# Variants of an antibody Fv designed against FliW

The target was flagellar assembly factor FliW from an unclassified Geomicrobium.

Target sequence: MKVSTKYFGEVESDLTEVIQFPYGLPGFEREKQFILLPFGADTDSPFHVLQSITRAEVAFIVADVFQFFPEYEVEISESDVLALELENEYRTALWGLITIKEPFADSTMNLVAPVVINVEKKLAKQSFKDHTTYTRKERLFRQVKEG

Starting Fv, numbered sequentially along each chain: VH: QVQLVQSGAEVKKPGSSVKVSCKASGGNFDLYTIGWVRQAPGQGLEWVGSVLAMNGTANYARKFQGRVTITADKSSNIAYMELTSLRFEDTAVYYCARLGRAKGFEHELDGHQYFAVWGQGTTVTVSS VL: QSALTQPPSASGSPGQSVTISCTGTYNDVELVHDVSWYQQHAGKVPKLMIFEVSKRASGVPDRFSGSKSGNTASLTVSGLQAEDEADYYCSSRVAIRNTYVFGGGTKLTVL

A model of the two together, with the target as the first chain:
């Protein structure tokens, strides 16, 4: 299957690699089918693109939450468990939407509303967390003064 | 292509600290996650912690929390592991490794990483 | 104690097949669908053999294979050779804590 993408022109993708978003994403509720592509030429990059397979201009830069925030605590609501058919947390992945800033060191991740994925069934939704100390703009690069 | 070269063996007294270096060559260090794994004599492999070089985010095994600091210096392409309040049971070979990121579709969704390239190891002996 | 359980030893004769298991617990370890396997000869550094459950690392003979069923991963060495005598470790990610664990290791003896 050929997919027109925002950043990479046309790419070849397998139908088994499509992630279903039954509710779309906020602001893009009609976009229900996405693929995950590496971002950039270097395959070691932690950044990826969540790309709509039907609209090339609809794409989001994402990364695994735990690569940048290893102490992130997650509670998945009962409604999200049911909606995503989650049988256990072992097959659950969390990806954060990234806002790229200029300079890049000011870039942020939304930790209030991660994308929660049932890896086995390839079902996903953006899940909004209540009662969290995290924000929608958590900095990927923290200012650290070396003593 | 990627190579990891570690600092030399160390002999330390109980209560002191050790700082082991791991210099990376080849590839793009900023993109690396560098993990640290130790092996006591006659024992198995034990994960100590890791660091994402681009921003210095470190993650530690619970056992070492509070005694270990893992850092990365992007300007020199060197990762460091410092272990403090050394005990006799800290005697081990300490390995650094570059973690690879899974590329298969389902595996990439999990964000799984594996220990793709290993340094030669640094022997740390804690002796009075 | 390790969240990944391996038998402490395994053995086989040249030409036979040996399977080493790696089982996660449900209590403290998220069962991930990805497992990696490492070979370590005595006095040597560990070497990646299998990643992503079943993919062989570059240069690894096809007589090494990996699989997973439920909460148990398996490393199978077919056509066993003398140089396969080594320690074998599985590893997996504990996703909720973003930490990595190794199994206790399996000493493979070639008889």
């Amino acid at each position: 299957m050929k997919v027109s993408t925002k950043y990479f022109g046309e790419v070849e993708s397998d139908l088994t690699e499509v992630i279903q978003f039954p509710y779309g994403l906020p602001g893009f509720e009609r976009e229900k089918q996405f693929i995950l592509l590496p971002f950039g030429a270097d395959t070691d990059s932690p950044f990826h693109v969540l790309q709509s397979i039907t609209r090339a201009e609809v794409a989001f830069i994402v990364a695994d939450v735990f690569q940048f925030f290893p102490e992130y605590e997650v509670e998945i609501s009962e409604s999200d468990v049911l909606a995503l058919e989650l049988e256990n947390e072992y097959r659950t992945a969390l990806w954060g939407l990234i806002t790229i800033k200029e300079p890049f060191a000011d870039s942020t991740m939304n930790l209030v509303a991660p994308v929660v994925i049932n890896v086995e069934k390839k079902l996903a939704k953006q899940s909004f967390k209540d009662h969290t100390t995290y924000t929608r703009k958590e900095r990927l690069f923290r200012q650290v003064k070396e003593g | 292509q990627v190579q990891l070269v570690q600092s030399g063996a160390e002999v330390k007294k109980p209560g002191s600290s050790v700082k082991v270096s791991c210099k990376a060559s080849g590839g793009n260090f900023d993109l690396y996650t560098i993990g640290w794994v130790r092996q006591a004599p006659g024992q198995g492999l034990e994960w100590v912690g890791s660091v994402l070089a681009m921003n210095g985010t470190a993650n530690y095994a619970r056992k070492f929390q509070g005694r270990v600091t893992i850092t990365a210096d992007k300007s020199s392409n060197i990762a460091y592991m410092e272990l403090t309040s050394l005990r006799f049971e800290d005697t081990a070979v300490y390995y650094c490794a570059r973690l690879g990121r899974a590329k298969g579709f389902e595996h990439e969704l999990d964000g799984h990483q594996y220990f793709a390239v290993w340094g030669q190891g640094t022997t740390v002996t804690v002796s009075s | 104690q390790s969240a990944l359980t391996q038998p402490p030893s395994a053995s086989g004769s040249p030409g036979q097949s040996v399977t080493i298991s790696c089982t996660g617990t449900y209590n403290d370890v998220e069962l991930v669908h990805d497992v990696s396997w490492y070979q370590q000869h005595a006095g040597k550094v560990p070497k990646l053999m299998i990643f992503e459950v079943s993919k062989r690392a570059s240069g690894v003979p096809d007589r090494f294979s990996g699989s997973k069923s439920g909460n148990t991963a398996s490393l199978t060495v077919s056509g066993l050779q003398a140089e396969d005598e080594a320690d074998y470790y599985c590893s997996s990610r504990v996703a909720i804590r973003n930490t990595y664990v190794f199994g206790g290791g399996t000493k493979l003896t070639v008889l």

All structures and binding outcomes described here came from computation rather than experiment.

## 1. VL Y26R/I96G

VL Y26 rested against FliW Y90, and VL I96 against FliW V74 and E89. Predicted binding was much weaker than for the starting design, and the variant could not be placed reliably. Glycine removed a hydrophobic side chain and arginine added charge, either of which may have been costly.

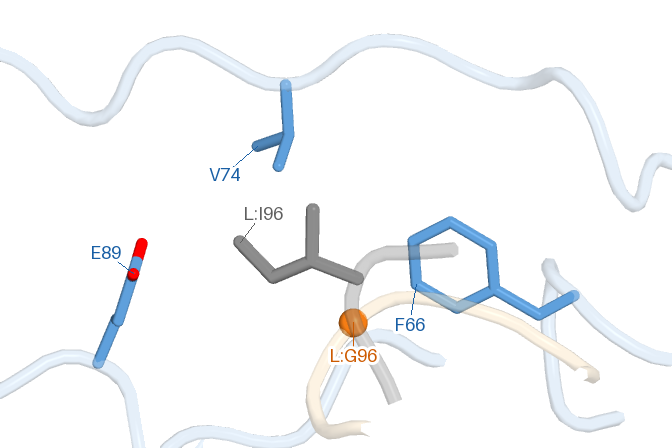
VL I96G, superimposed on the earlier pose, near FliW F66, V74 and E89 (old side chain gray, new orange, target blue). In every panel, a dashed line is a polar contact in that particular model; only those that persist from model to model count as bonds in the text.

## 2. VH G111D/Q113N

Both residues grazed FliW Q67, and VH G111 also grazed FliW D64. The variant scored far below the starting design, with no dependable binding geometry. The new aspartate may have repelled D64 or strained CDR-H3.

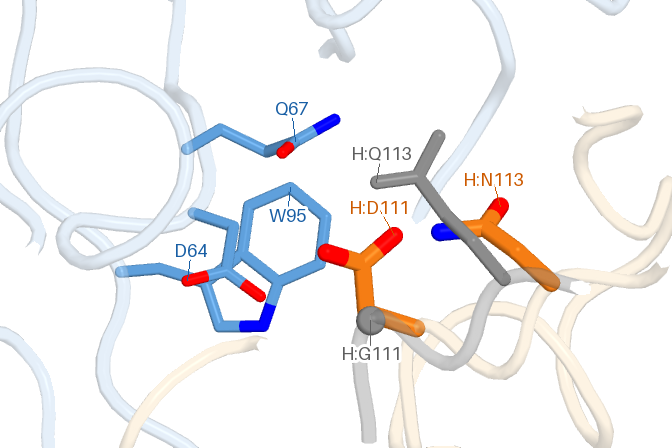
VH G111D/Q113N with FliW D64, Q67 and W95.

## 3. VH L31P/VL L31D

VH L31 contacted FliW D42, D44 and S45, while VL L31 lay against FliW Y90. Predicted binding was sharply reduced, and the arrangement of the complex became uncertain. Proline may have distorted CDR-H1, or aspartate may have been a poor partner for the tyrosine ring.

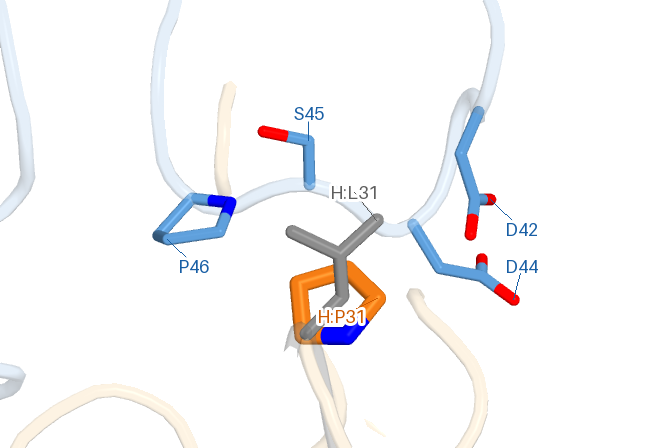
VH L31P with FliW D42, D44, S45 and P46.

## 4. VH L52Q/E106T

VH L52 touched FliW F68, and VH E106 formed a salt bridge with FliW K122. This pair greatly underperformed the starting design in silico and yielded no trustworthy pose. Placing a polar amide beside F68 and removing the charge at VH 106 were both plausible causes.

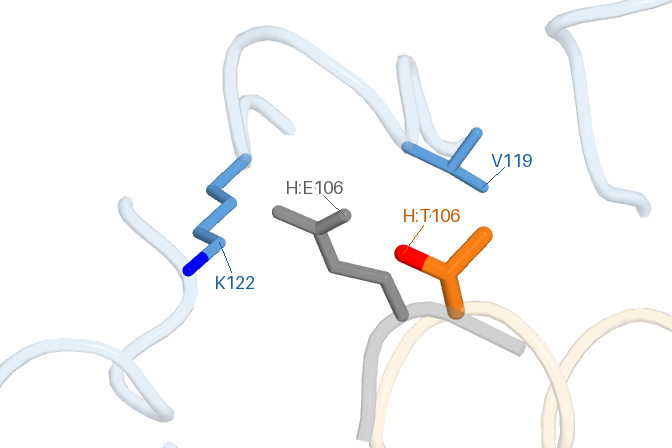
VH E106T with FliW V119 and K122.

## 5. VH L52V/R98F

VH L52 again started against FliW F68, while VH R98 was salt-bridged to FliW D44. The variant was inferior by the score. The shorter valine met FliW Q67 instead of F68, and the phenylalanine found no lasting partner. VH K103 took over the bridge to D44, apparently without making up for these losses and for neighboring ones at FliW D42, S45 and F47.

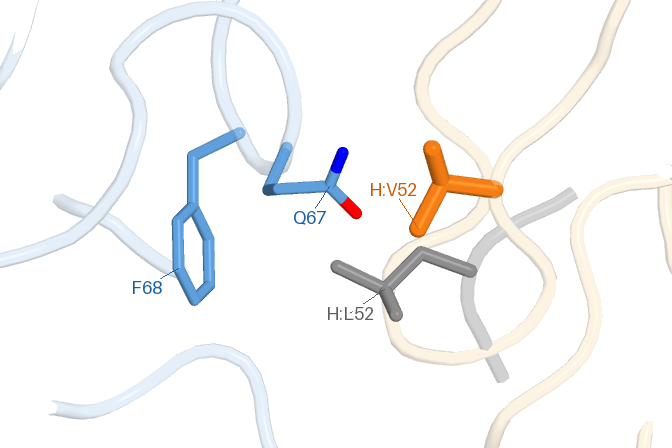
VH L52V with FliW Q67 and F68.

## 6. VH R98G/VL V29L

VH R98 paired with FliW D44, whereas VL V29 only brushed FliW Y90. Predicted binding fell far below that of the starting design, and no reliable complex emerged. Both variants lacking R98 had thus fared worse, suggesting that its charge mattered, although each carried a second change.

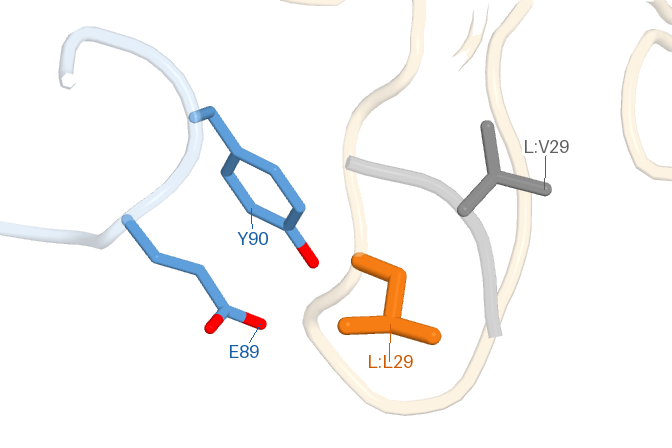
VL V29L, superimposed on the earlier pose, near FliW E89 and Y90.

## 7. VH R101E/D110Y

VH R101 lay along FliW D44, S45 and P46, hydrogen-bonding to the D44 backbone and to FliW Q67. VH D110 contacted FliW V119. The variant was markedly inferior by the score, and its placement was unresolved. Glutamate could not donate the arginine's hydrogen bonds and faced an acidic loop, though the bulky tyrosine may also have interfered.

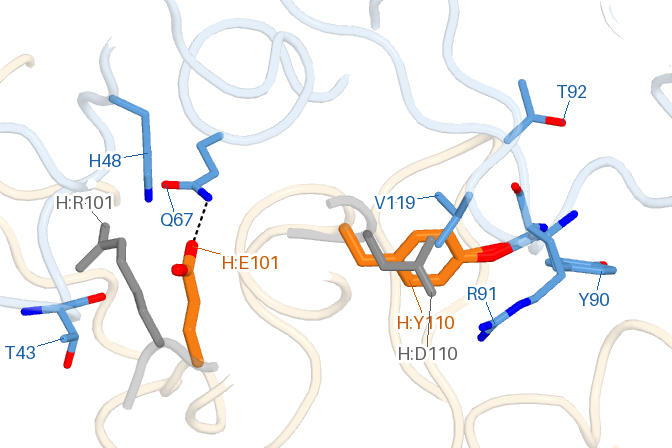
VH R101E/D110Y with FliW T43, H48, Q67, Y90, R91, T92 and V119.

## 8. VL Y26L/N98Q

VL Y26 touched FliW Y90, and VL N98 touched FliW F66. Predicted binding was stronger, and the variant became the best design so far. VL L26 made no persistent contact, so the tyrosine appeared dispensable. VL Q98 kept F66 and hydrogen-bonded to FliW D64, which lost its salt bridge to VL R93. VL R97 also gained a bond to the FliW Y72 backbone. Glutamine's extra reach may have helped, but its effect was not isolated.

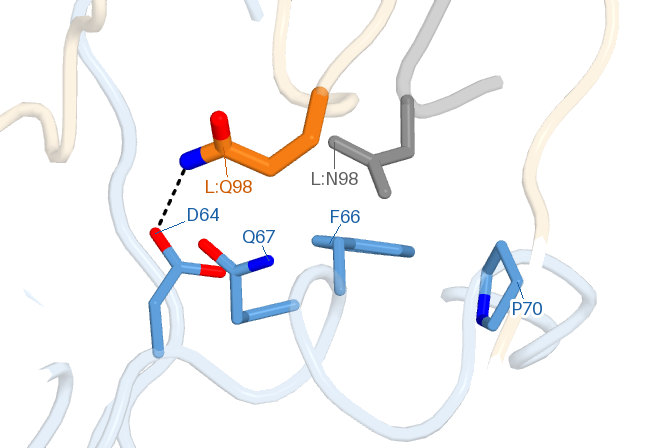
VL N98Q with FliW D64, F66, Q67 and P70.

## 9. VH L31D

In the best design so far, VH L31 contacted FliW S45. Predicted binding was essentially unchanged, and the change was not kept. The aspartate hydrogen-bonded to FliW T43 and touched FliW D44 and S45. The benefit of that bond may have been offset by the acidic surroundings.

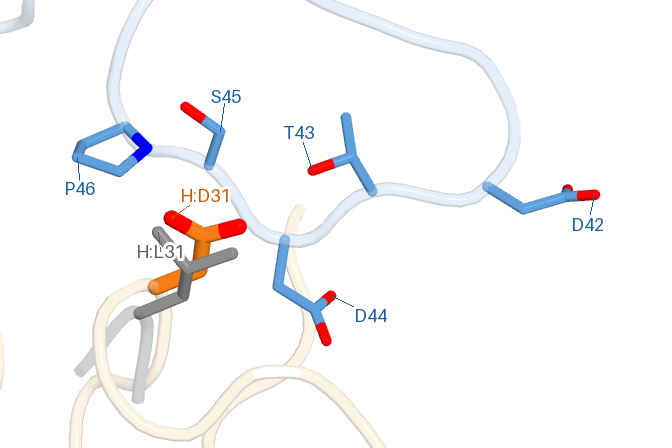
VH L31D with FliW D42, T43, D44, S45 and P46.

## 10. VH R101N/VL R93E

VH R101 held the FliW D44–P46 segment and Q67, while VL R93 hydrogen-bonded to the FliW Y90 backbone. The variant scored far below the best design so far and lacked a credible pose. Asparagine was probably too short to span the R101 contacts, and the charge reversal at VL 93 may have compounded the loss.

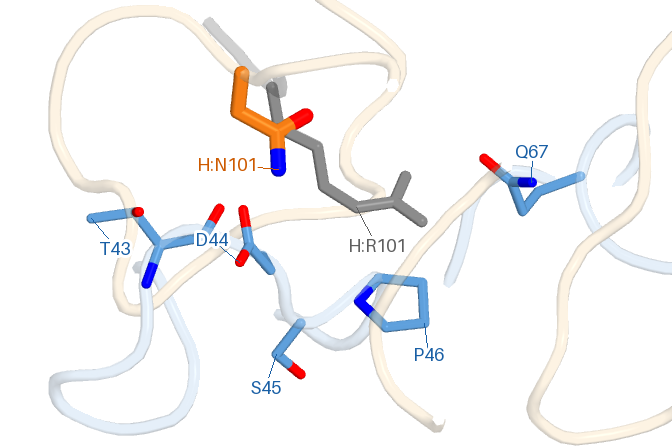
VH R101N, superimposed on the earlier pose, near FliW T43, D44, S45, P46 and Q67.

## 11. VH T33Q/VL I96V

VH T33 hydrogen-bonded to FliW Q67, and VL I96 sat against FliW F66 and T92. Predicted binding was reduced relative to the best design so far. VH Q33 merely grazed Q67, the smaller valine exchanged T92 for FliW Y90, and VL R97 lost its backbone bond. These losses seemingly outweighed a new salt bridge between VH E106 and FliW R91.

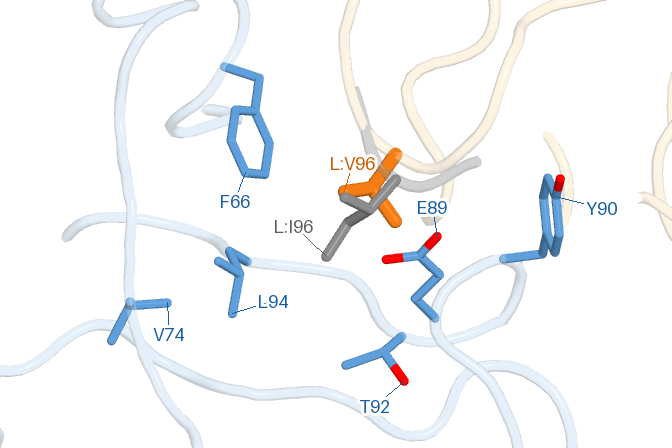
VL I96V with FliW F66, V74, E89, Y90, T92 and L94.

## 12. VH E108L/VL I96L

VH E108 touched FliW P38 and hydrogen-bonded to FliW H48, while VL I96 contacted FliW F66 and T92. The variant outperformed the best design so far in silico, and both changes were carried forward. VH L108 nestled against FliW L36, H48 and W95, a largely nonpolar surface that probably suited leucine better than a carboxylate. VL L96 added FliW E89 to its contacts, and the bridge from VL R93 to FliW D64 returned. Neither change was tested alone.

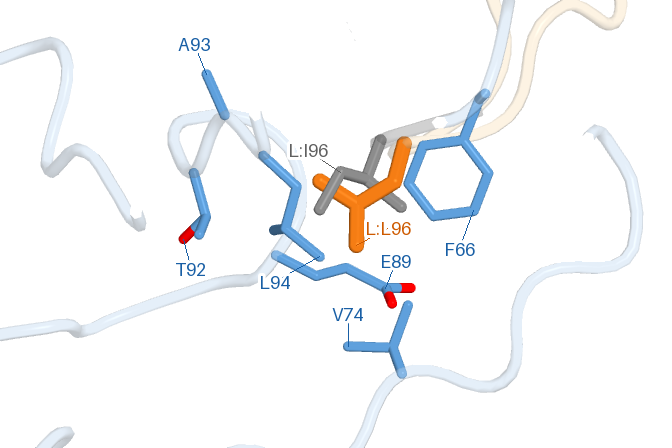
VL I96L with FliW F66, V74, E89, T92, A93 and L94.

## 13. VH F105L

VH F105 lay against FliW E17, I19 and K122. With this single change, predicted binding improved, giving a new best design so far. Leucine kept all three contacts and added FliW L36, while VH L109 settled against FliW W95. The smaller side chain probably let CDR-H3 fit this hydrophobic patch more closely. The gain came despite lost salt bridges from VH E106 to FliW K122 and from VL R93 to FliW D64.

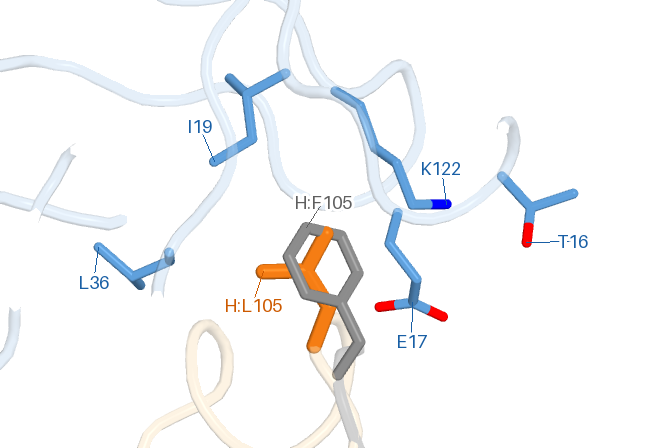
VH F105L with FliW T16, E17, I19, L36 and K122.

## 14. VL R97S

VL R97 made only glancing contact with FliW P70 and E71. The variant scored about level with the best design so far and was not adopted. Serine skimmed FliW F66, VH L109 gained FliW I19, and VL Q98 lost its bond to FliW D64. Position 97 appeared to contribute little.

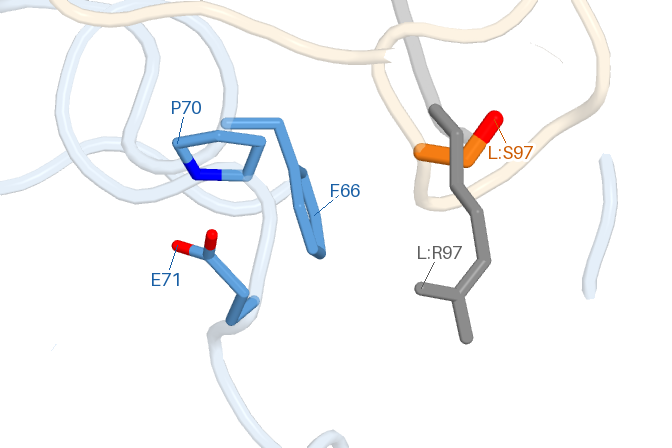
VL R97S with FliW F66, P70 and E71.

## Final design and target preferences

Variant 13 was the best overall, combining VH F105L/E108L with VL Y26L/I96L/N98Q. Its interface was modelled with confidence, and its predicted binding was far stronger than that of the starting design.

Final sequence: VH: QVQLVQSGAEVKKPGSSVKVSCKASGGNFDLYTIGWVRQAPGQGLEWVGSVLAMNGTANYARKFQGRVTITADKSSNIAYMELTSLRFEDTAVYYCARLGRAKGLEHLLDGHQYFAVWGQGTTVTVSS VL: QSALTQPPSASGSPGQSVTISCTGTLNDVELVHDVSWYQQHAGKVPKLMIFEVSKRASGVPDRFSGSKSGNTASLTVSGLQAEDEADYYCSSRVALRQTYVFGGGTKLTVL

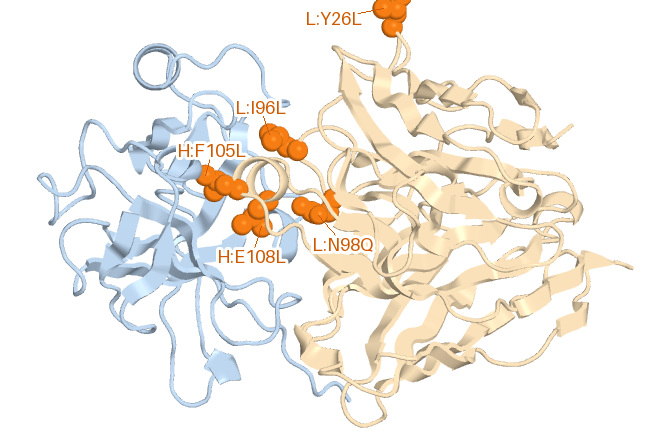
The final complex, with FliW in pale blue, the Fv in pale orange and side chains differing from the start as orange spheres.

The predictions favored leucines at VH 105, 108 and 109, covering FliW I19, L36, W95, I117 and V119, although only F105L was an isolated improvement. The best design also placed nonpolar side chains at VH 52 and 54 against FliW F68, and leucine at VL 96 against FliW F66. Its polar contacts came from arginines at VH 98 and 101 facing FliW D44, threonine at VH 33 bonding to FliW Q67, glutamine at VL 98 reaching FliW D64, and acidic VH 106 and 110 pairing with FliW R91.

VH 31 tolerated aspartate and VL 97 tolerated serine, with no predicted gain. The predictions disfavored variants that replaced VH R98, R101 or L52, shrank VL 96, or introduced proline at VH 31 or aspartate at VH 111, though each of these changes was tested only alongside another.